# Minibinder variants against a Gemmatimonadota ubiquitin-like protein

The target was a ubiquitin-like domain-containing protein from Gemmatimonadota, possibly just one domain of it. Its site spanned a short helix, several strands and neighboring loops, mixing hydrophobic and charged side chains.

Target sequence: MSAPFTTQLRARRDTIRLGMHDEPTITIRVEMPAVWDVVRLEAPPADTVETVKTRALEALYPQARYHEDFVMKLAGWEILNEHESLAAAGVKDGAILLLMHRRRRPLR

Starting binder, a helical protein of 68 residues: SSLEELMIKLRELVEQLEDIDSEEADNMIEVVFEKIHELRDMSDKEAAKALKKIIKEVEKFLKKVLGQ

Backbone model:
């Protein structure tokens, strides 16, 4: 059951911390327009985009049944290889990632 | 014009931005979210006023991009 938008507007979320205790991290924000919400993560640069996507979906849209229905974008461009590390994808400290539904494509 | 109605309107506009799927539209979405983050600590009255401004900015952007 989803909360009204005004309740979501006022919600505060703890930062999601990834990696081992004391492992160096970058801080990123994952914004999900469809649910009008955002989560901040502290993640090692070696963690994968897929890991970040999974943890963000768990926090922002736990109803998601198939994570492959969602894409992560950096600076207007979809990150196509979600198995690559944040570092390899060019995700730097302070980056903002958009978490969006995959756009519909004509059947082939 | 309740705060909820303004949020619904803005969400509809953001859906239009998502459908454009361009660097410029995604940058606008990021700007909107930065401004929305600021609203979390405002009174409902202040938040509604700020939302109206954000809505106008997004509407102006959409008119520009969609061929006006």
């Amino acid at each position: 059951m989803s909360a009204p938008f005004t309740t979501q507007l006022r919600a505060r979320r703890d930062t999601i911390r990834l990696g081992m205790h004391d492992e160096p991290t970058i801080t990123i924000r994952v914004e999900m327009p469809a649910v009008w919400d955002v989560v901040r993560l502290e993640a090692p640069p070696a963690d994968t985009v897929e890991t970040v996507k999974t943890r963000a979906l768990e926090a922002l849209y736990p109803q998601a049944r198939y994570h492959e229905d969602f894409v992560m974008k950096l600076a207007g461009w979809e990150i196509l290889n979600e198995h690559e590390s944040l570092a390899a994808a060019g995700v730097k400290d302070g980056a903002i990632l958009l978490l969006m539904h995959r756009r519909r494509r004509p059947l082939r | 014009s309740s705060l909820e109605e303004l949020m619904i309107k803005l969400r509809e506009l953001v859906e239009q931005l998502e459908d454009i799927d361009s660097e410029e539209a995604d940058n606008m979405i990021e700007v909107v979210f930065e401004k929305i983050h600021e609203l979390r600590d405002m009174s409902d009255k202040e938040a509604a006023k700020a939302l109206k401004k954000i809505i106008k900015e997004v509407e102006k952007f959409l008119k520009k991009v969609l061929g006006q």

All structures were modeled, so every binding effect here is a prediction, not a measurement. Each variant was made by swapping binder residues in the incumbent, the best design at that point.

## 1. R11Y, D26E, V32Y

The binder bearing R11Y, D26E and V32Y was predicted to engage the target far less tightly than the incumbent. Binder R11 had hydrogen-bonded to the target's A34 backbone, D26 had paired with target K73, and V32 had rested on target W36. The variant had no reliable pose, so no swap could be singled out.

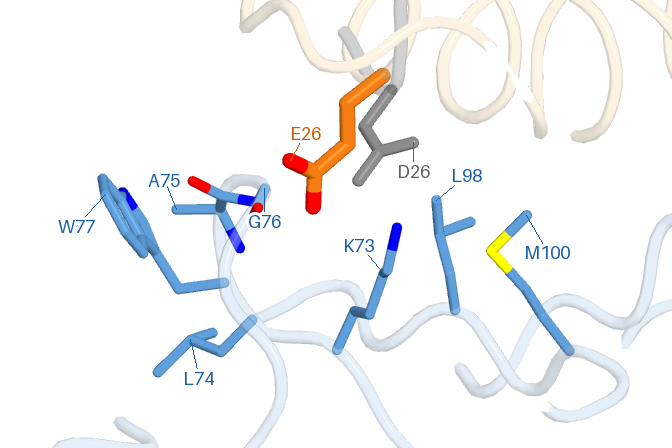
D26E overlaid on the earlier pose near target K73, G76 and L98, with the old side chain gray, the new one orange and target residues blue. Each close-up shows one of several predicted models, with close polar atoms joined by dashes; the discussion ignores those that don't recur across predictions.

## 2. V14T, F33H, I36S

V14T, F33H and I36S together made the binder's predicted binding worse. All three original side chains had lain against target W36. Polar replacements plausibly suited that large aromatic ring poorly, though the variant's placement was too uncertain to show it.

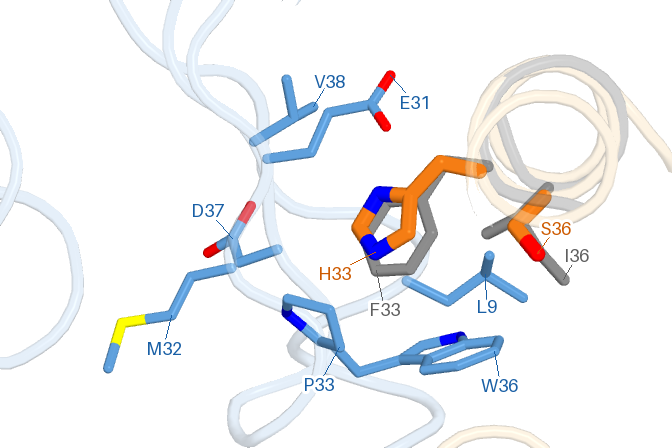
F33H and I36S overlaid on the earlier pose near target L9, P33 and W36.

## 3. L3N, L10F, R11W

Set against the incumbent, the L3N, L10F, R11W variant had inferior predicted binding. These first-helix residues had touched target T6, W36 and F5, respectively. The added rings might have crowded the interface, but no dependable pose emerged.

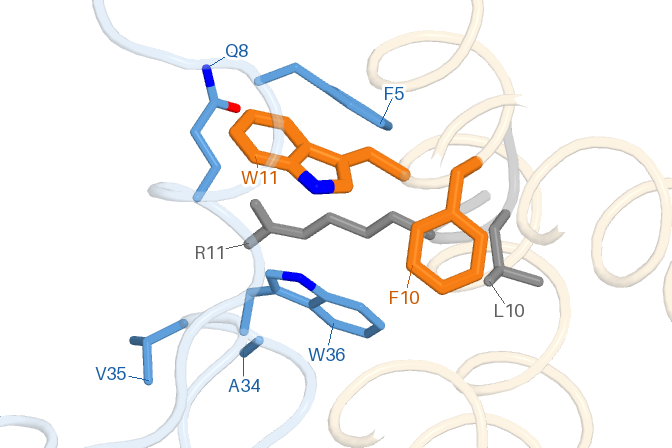
R11W and L10F near target F5, A34 and W36.

## 4. I8F

I8F was modeled as an affinity-neutral change, and the incumbent stayed. Binder I8 had leaned on target F5, whereas the phenylalanine found no lasting partner. That contact therefore seemed dispensable.

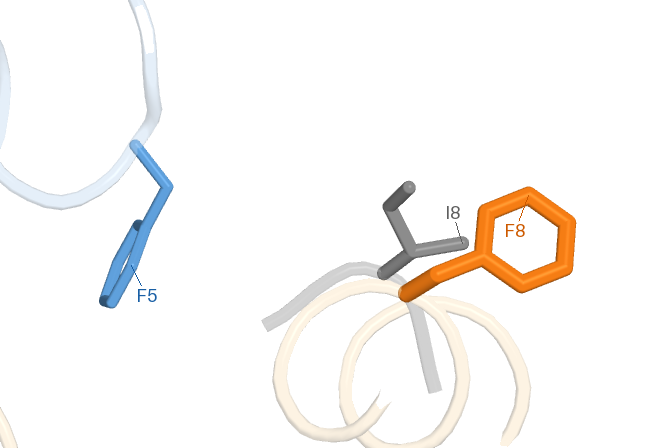
I8F beside target F5.

## 5. R11W, F33L, L39Y

With R11W, F33L and L39Y, predicted affinity roughly matched the incumbent's, and the swaps were not kept. Binder W11 gave up the backbone hydrogen bond but lay against target F5 and W36, while Y39 only grazed the target. Binder L33 retained target E31, P33 and W36, losing D37, which suggested that leucine could cover much of the same patch as phenylalanine.

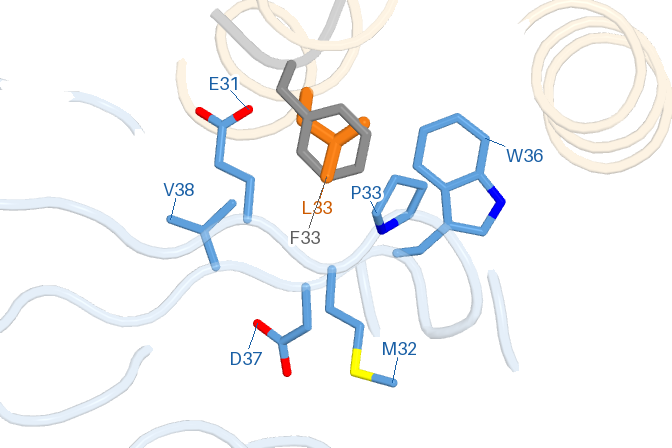
F33L among target E31, P33, W36 and D37.

## 6. H37E

The binder bearing H37E was predicted to engage the target more tightly, and became the incumbent. The histidine had only brushed target R29, whereas the negatively charged glutamate formed a salt bridge with it. An unfavorable approach between binder E34 and target E31 also disappeared, so better charge matching probably explained the gain.

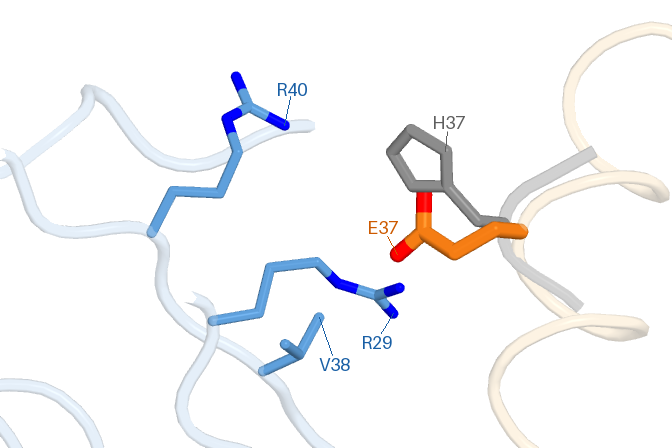
H37E near target R29 and V38.

## 7. E18L, N27M, F33V

E18L, N27M and F33V made predicted binding far worse. Binder E18 had lain on target P33 and M100, and N27 had been peripheral. Valine might have been too short to replace binder F33 across target E31, P33 and W36, but without a credible pose this remained conjecture.

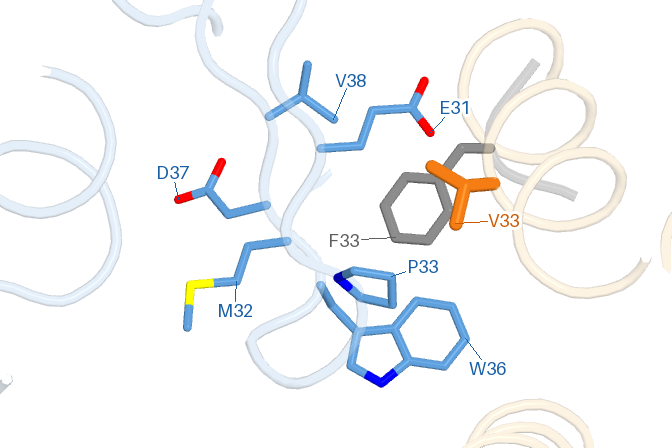
F33V near target E31, P33 and W36.

## 8. E23N, D26W, F33W

Compared with the incumbent, the E23N, D26W, F33W variant was computed to be an inferior binder. Binder N23 met target W77, but W26 traded the salt bridge to target K73 for packing alone. Binder W33 shifted from target P33 toward D37 and V38, and binder L10 and E18 lost their contacts. The bulky rings seemed to disturb the existing fit.

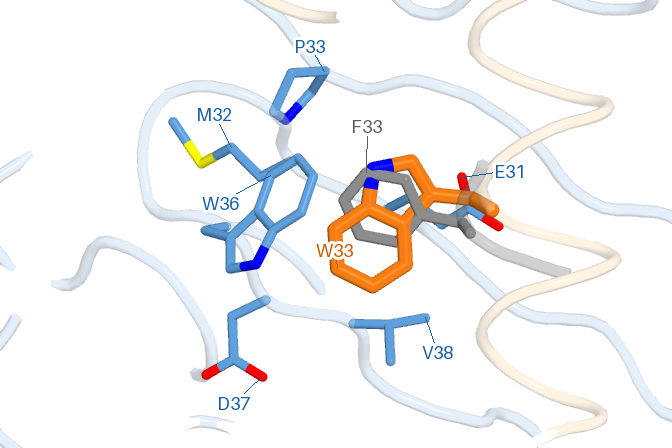
F33W among target P33, W36, D37 and V38.

## 9. L3F, E4F, E18F

L3F, E4F and E18F together were predicted to reduce affinity sharply. Binder L3 and E4 had made little contact in the incumbent, while E18 had covered target P33 and M100. The variant could not be placed with confidence, leaving the cause unresolved.

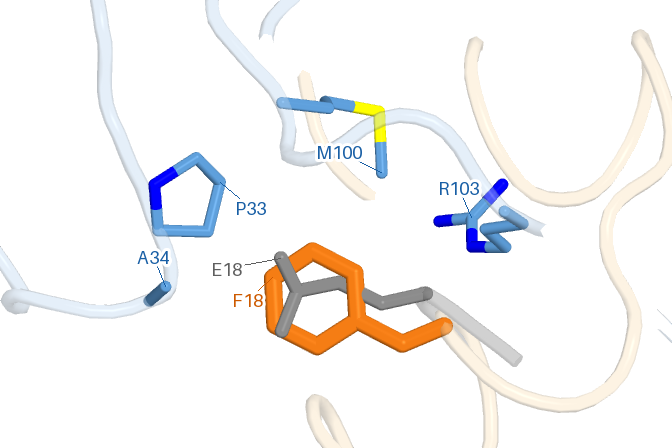
E18F near target P33, A34 and M100.

## 10. N27S

With N27S, expected affinity stayed level with the incumbent's, so the swap was dropped. The asparagine had skimmed target A75 and G76, and the shorter serine made no persistent contact. Apparently there had been little to lose.

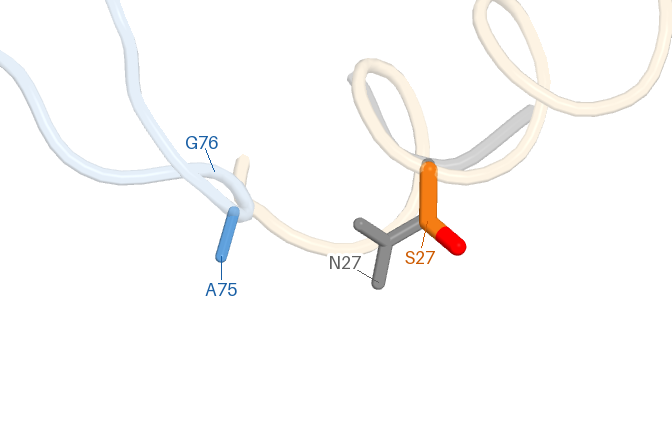
N27S beside target A75 and G76.

## 11. E30G

The binder bearing E30G was predicted to engage the target less tightly than the incumbent. Despite its charge, the glutamate had packed against hydrophobic target I96 and L98. Glycine lost that cover, only grazing target E31, and might also have loosened the binder's second helix.

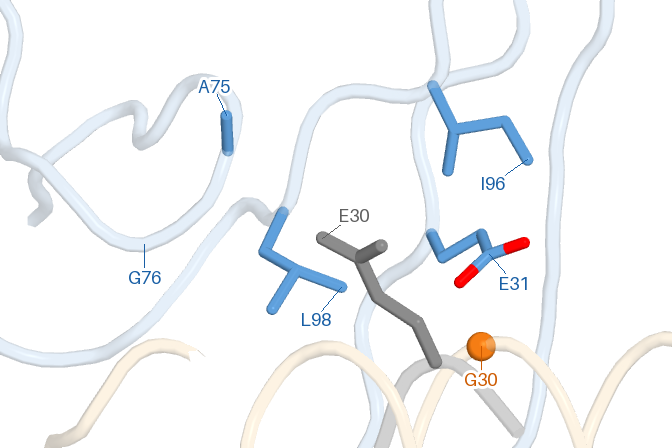
E30G near target E31, I96 and L98.

## 12. M7I, R11K, N27D

M7I, R11K and N27D made no appreciable difference to predicted binding and were not retained. Binder I7 kept target F5 and exchanged W36 for L9, K11 kept target W36 but lost F5, and D27 had no steady partner. The first helix appeared to tolerate these chemically similar replacements.

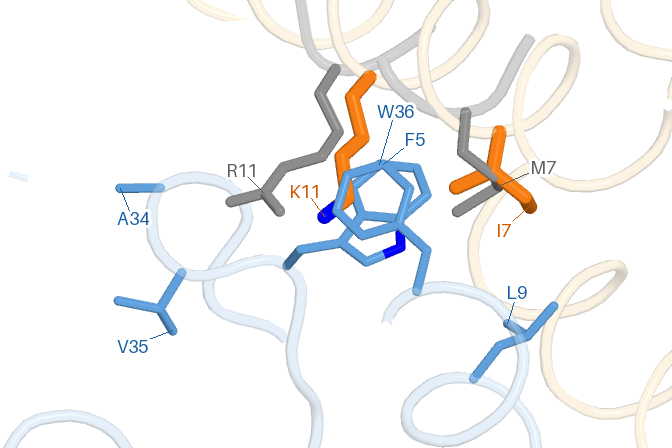
M7I and R11K near target F5, L9 and W36.

## 13. L10I, V32M, R40V

Against the incumbent, the L10I, V32M, R40V variant showed inferior modeled binding. Binder positions 10 and 32 met target W36 much as before. V40 touched target R10 and escaped the like charge of target R12, but could not replace arginine's hydrogen bond to the target's A11 backbone. That loss might have contributed, as might binder E18 leaving target P33.

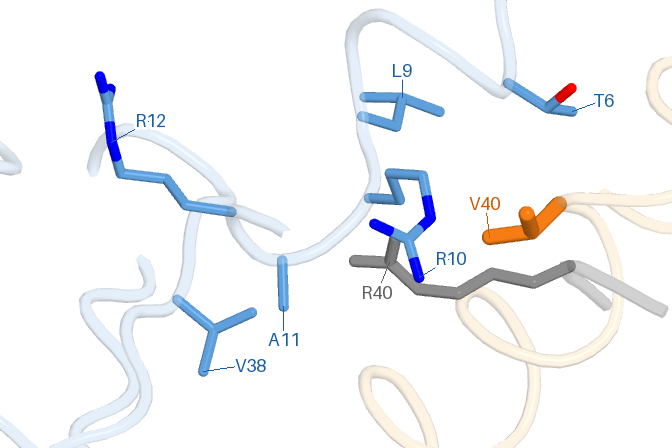
R40V near target R10, A11 and R12.

## 14. E18W

E18W was predicted to be an affinity-reducing change. The tryptophan kept target M100 and reached A34 and H101, but lost target P33. Its broad ring probably fitted poorly beside the proline, and contacts farther out did not compensate.

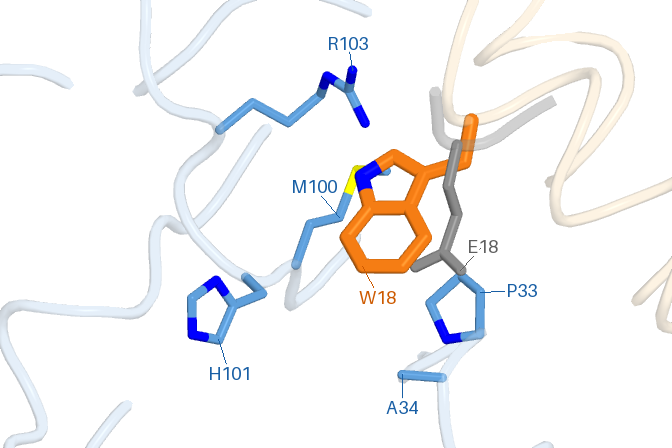
E18W among target P33, A34, M100 and H101.

## 15. E23R, N27F, E30I

With E23R, N27F and E30I, predicted affinity increased greatly, making this variant the incumbent. Binder R23 settled on target G76 and W77, and F27 on target A75, where their predecessors had hardly reached. Binder I30 kept target I96 and L98, now covering them without a charge. A better hydrophobic match along the second helix was a plausible cause, though no swap was isolated.

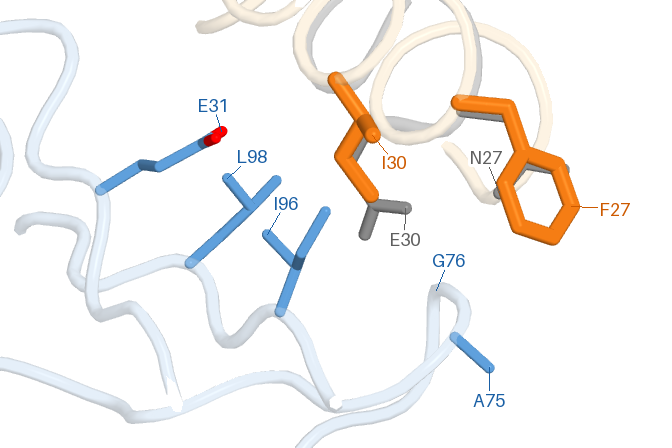
E30I and N27F near target A75, G76, I96 and L98.

## 16. M7I, F33N, D44S

The binder bearing M7I, F33N and D44S was expected to engage the target far less tightly than the incumbent. Binder N33 hydrogen-bonded to target E31 but abandoned P33 and W36, while I7 kept only target F5. S44 found the target's A3 backbone. The new hydrogen bonds apparently could not repay the lost hydrophobic packing.

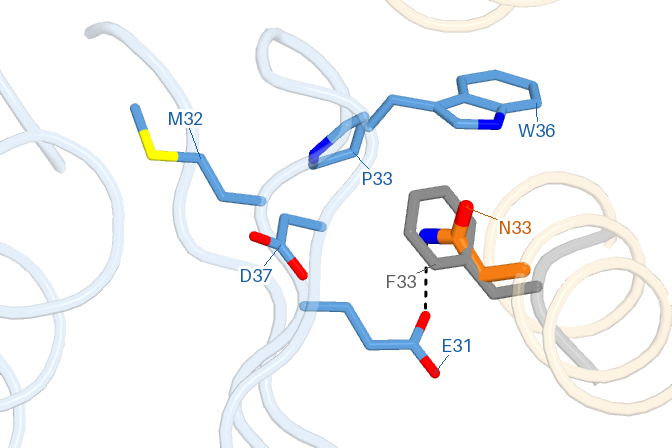
F33N near target E31, P33 and W36.

## 17. M7N, R11L, I29T

M7N, R11L and I29T made computed binding far worse. Binder N7 held target F5 but lost methionine's reach to L9 and W36. L11 still touched target W36, and T29 still touched target P33 and L98. Placing smaller, polar residues at binder positions 7 and 29 against nonpolar surfaces was a likely cost.

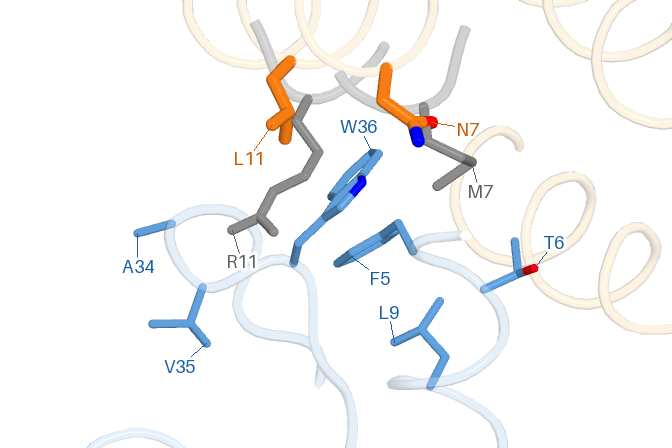
M7N and R11L near target F5, L9 and W36.

## 18. R23M, F33S, L39Y

Set beside the incumbent, the R23M, F33S, L39Y variant had greatly inferior predicted binding. Binder M23 kept target W77 but lost G76, and Y39 remained marginal. Binder S33 reached only target E31, giving up P33 and W36. As with asparagine there, lost hydrophobic cover was a plausible explanation.

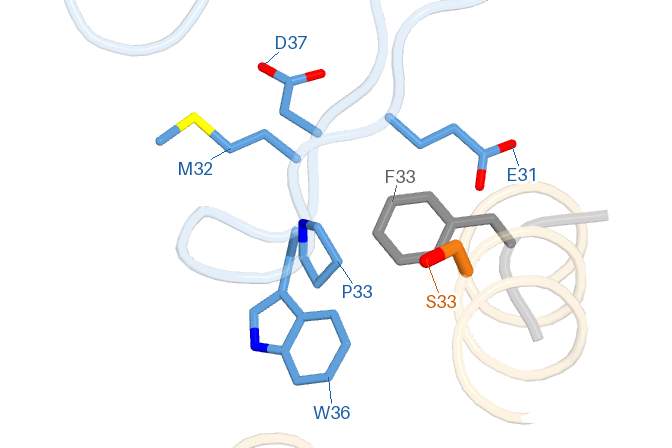
F33S near target E31, P33 and W36.

## 19. E18I, D19E, I36V

E18I, D19E and I36V together were predicted to enhance affinity, and the variant became the incumbent. Binder I18 gave up polar bonds to target R103 but packed on A34 as well as P33 and M100, while E19 preserved its position's salt bridge to R103. V36 kept target L9 and lost W36, and binder E37 regained its pairing with target R29. Isoleucine might have fitted where tryptophan had not, but the credit could not be divided.

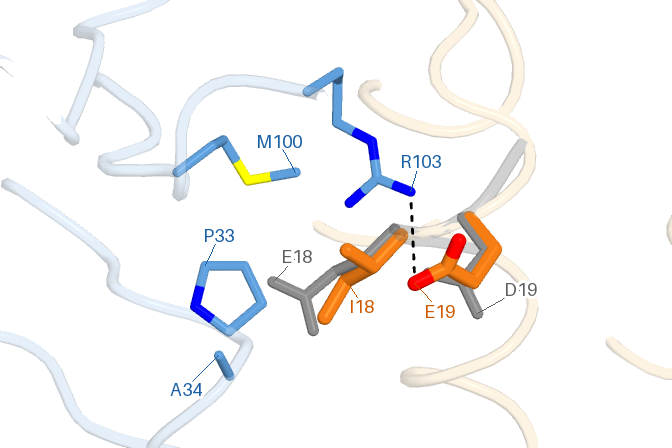
E18I and D19E near target P33, A34, M100 and R103.

## What the predictions favored

The best design carried E18I, D19E, E23R, N27F, E30I, I36V and H37E. It was predicted to bind far better than the start, with a confidently modeled interface.

Final binder: SSLEELMIKLRELVEQLIEIDSREADFMIIVVFEKVEELRDMSDKEAAKALKKIIKEVEKFLKKVLGQ

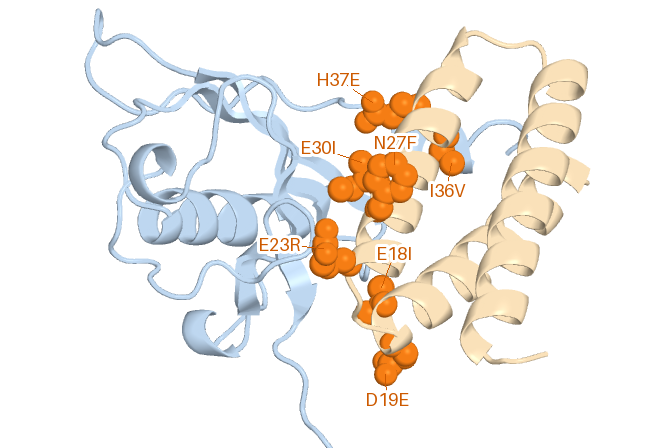
The final complex, with the target pale blue, the binder pale orange and side chains that differ from the start as orange spheres.

The predictions favored a hydrophobic center around target W36 and P33. Binder M7, L10, V14, V32 and F33 surrounded the tryptophan, while I18, I29 and F33 covered the proline. Position 33 appeared to need phenylalanine or perhaps leucine. Binder I30 suited target I96 and L98, and R23 lay along target G76 and W77. F27 arrived with them but made no steady contact in the final model.

Around that center, the models favored acidic binder residues facing the target's basic ones: E37 with R29, E19 with R103, D21 with K73 and R105, and D26 with K73. Only H37E was shown to improve the prediction on its own. Binder R40 added a hydrogen bond to the target's backbone.

The clearest swaps to avoid were glycine at binder position 30 and tryptophan at 18, each predicted to weaken binding alone. Variants with polar residues at 7 or 29, replacements for D26, or valine, tryptophan or polar residues at 33 also fared poorly, although always with other swaps present.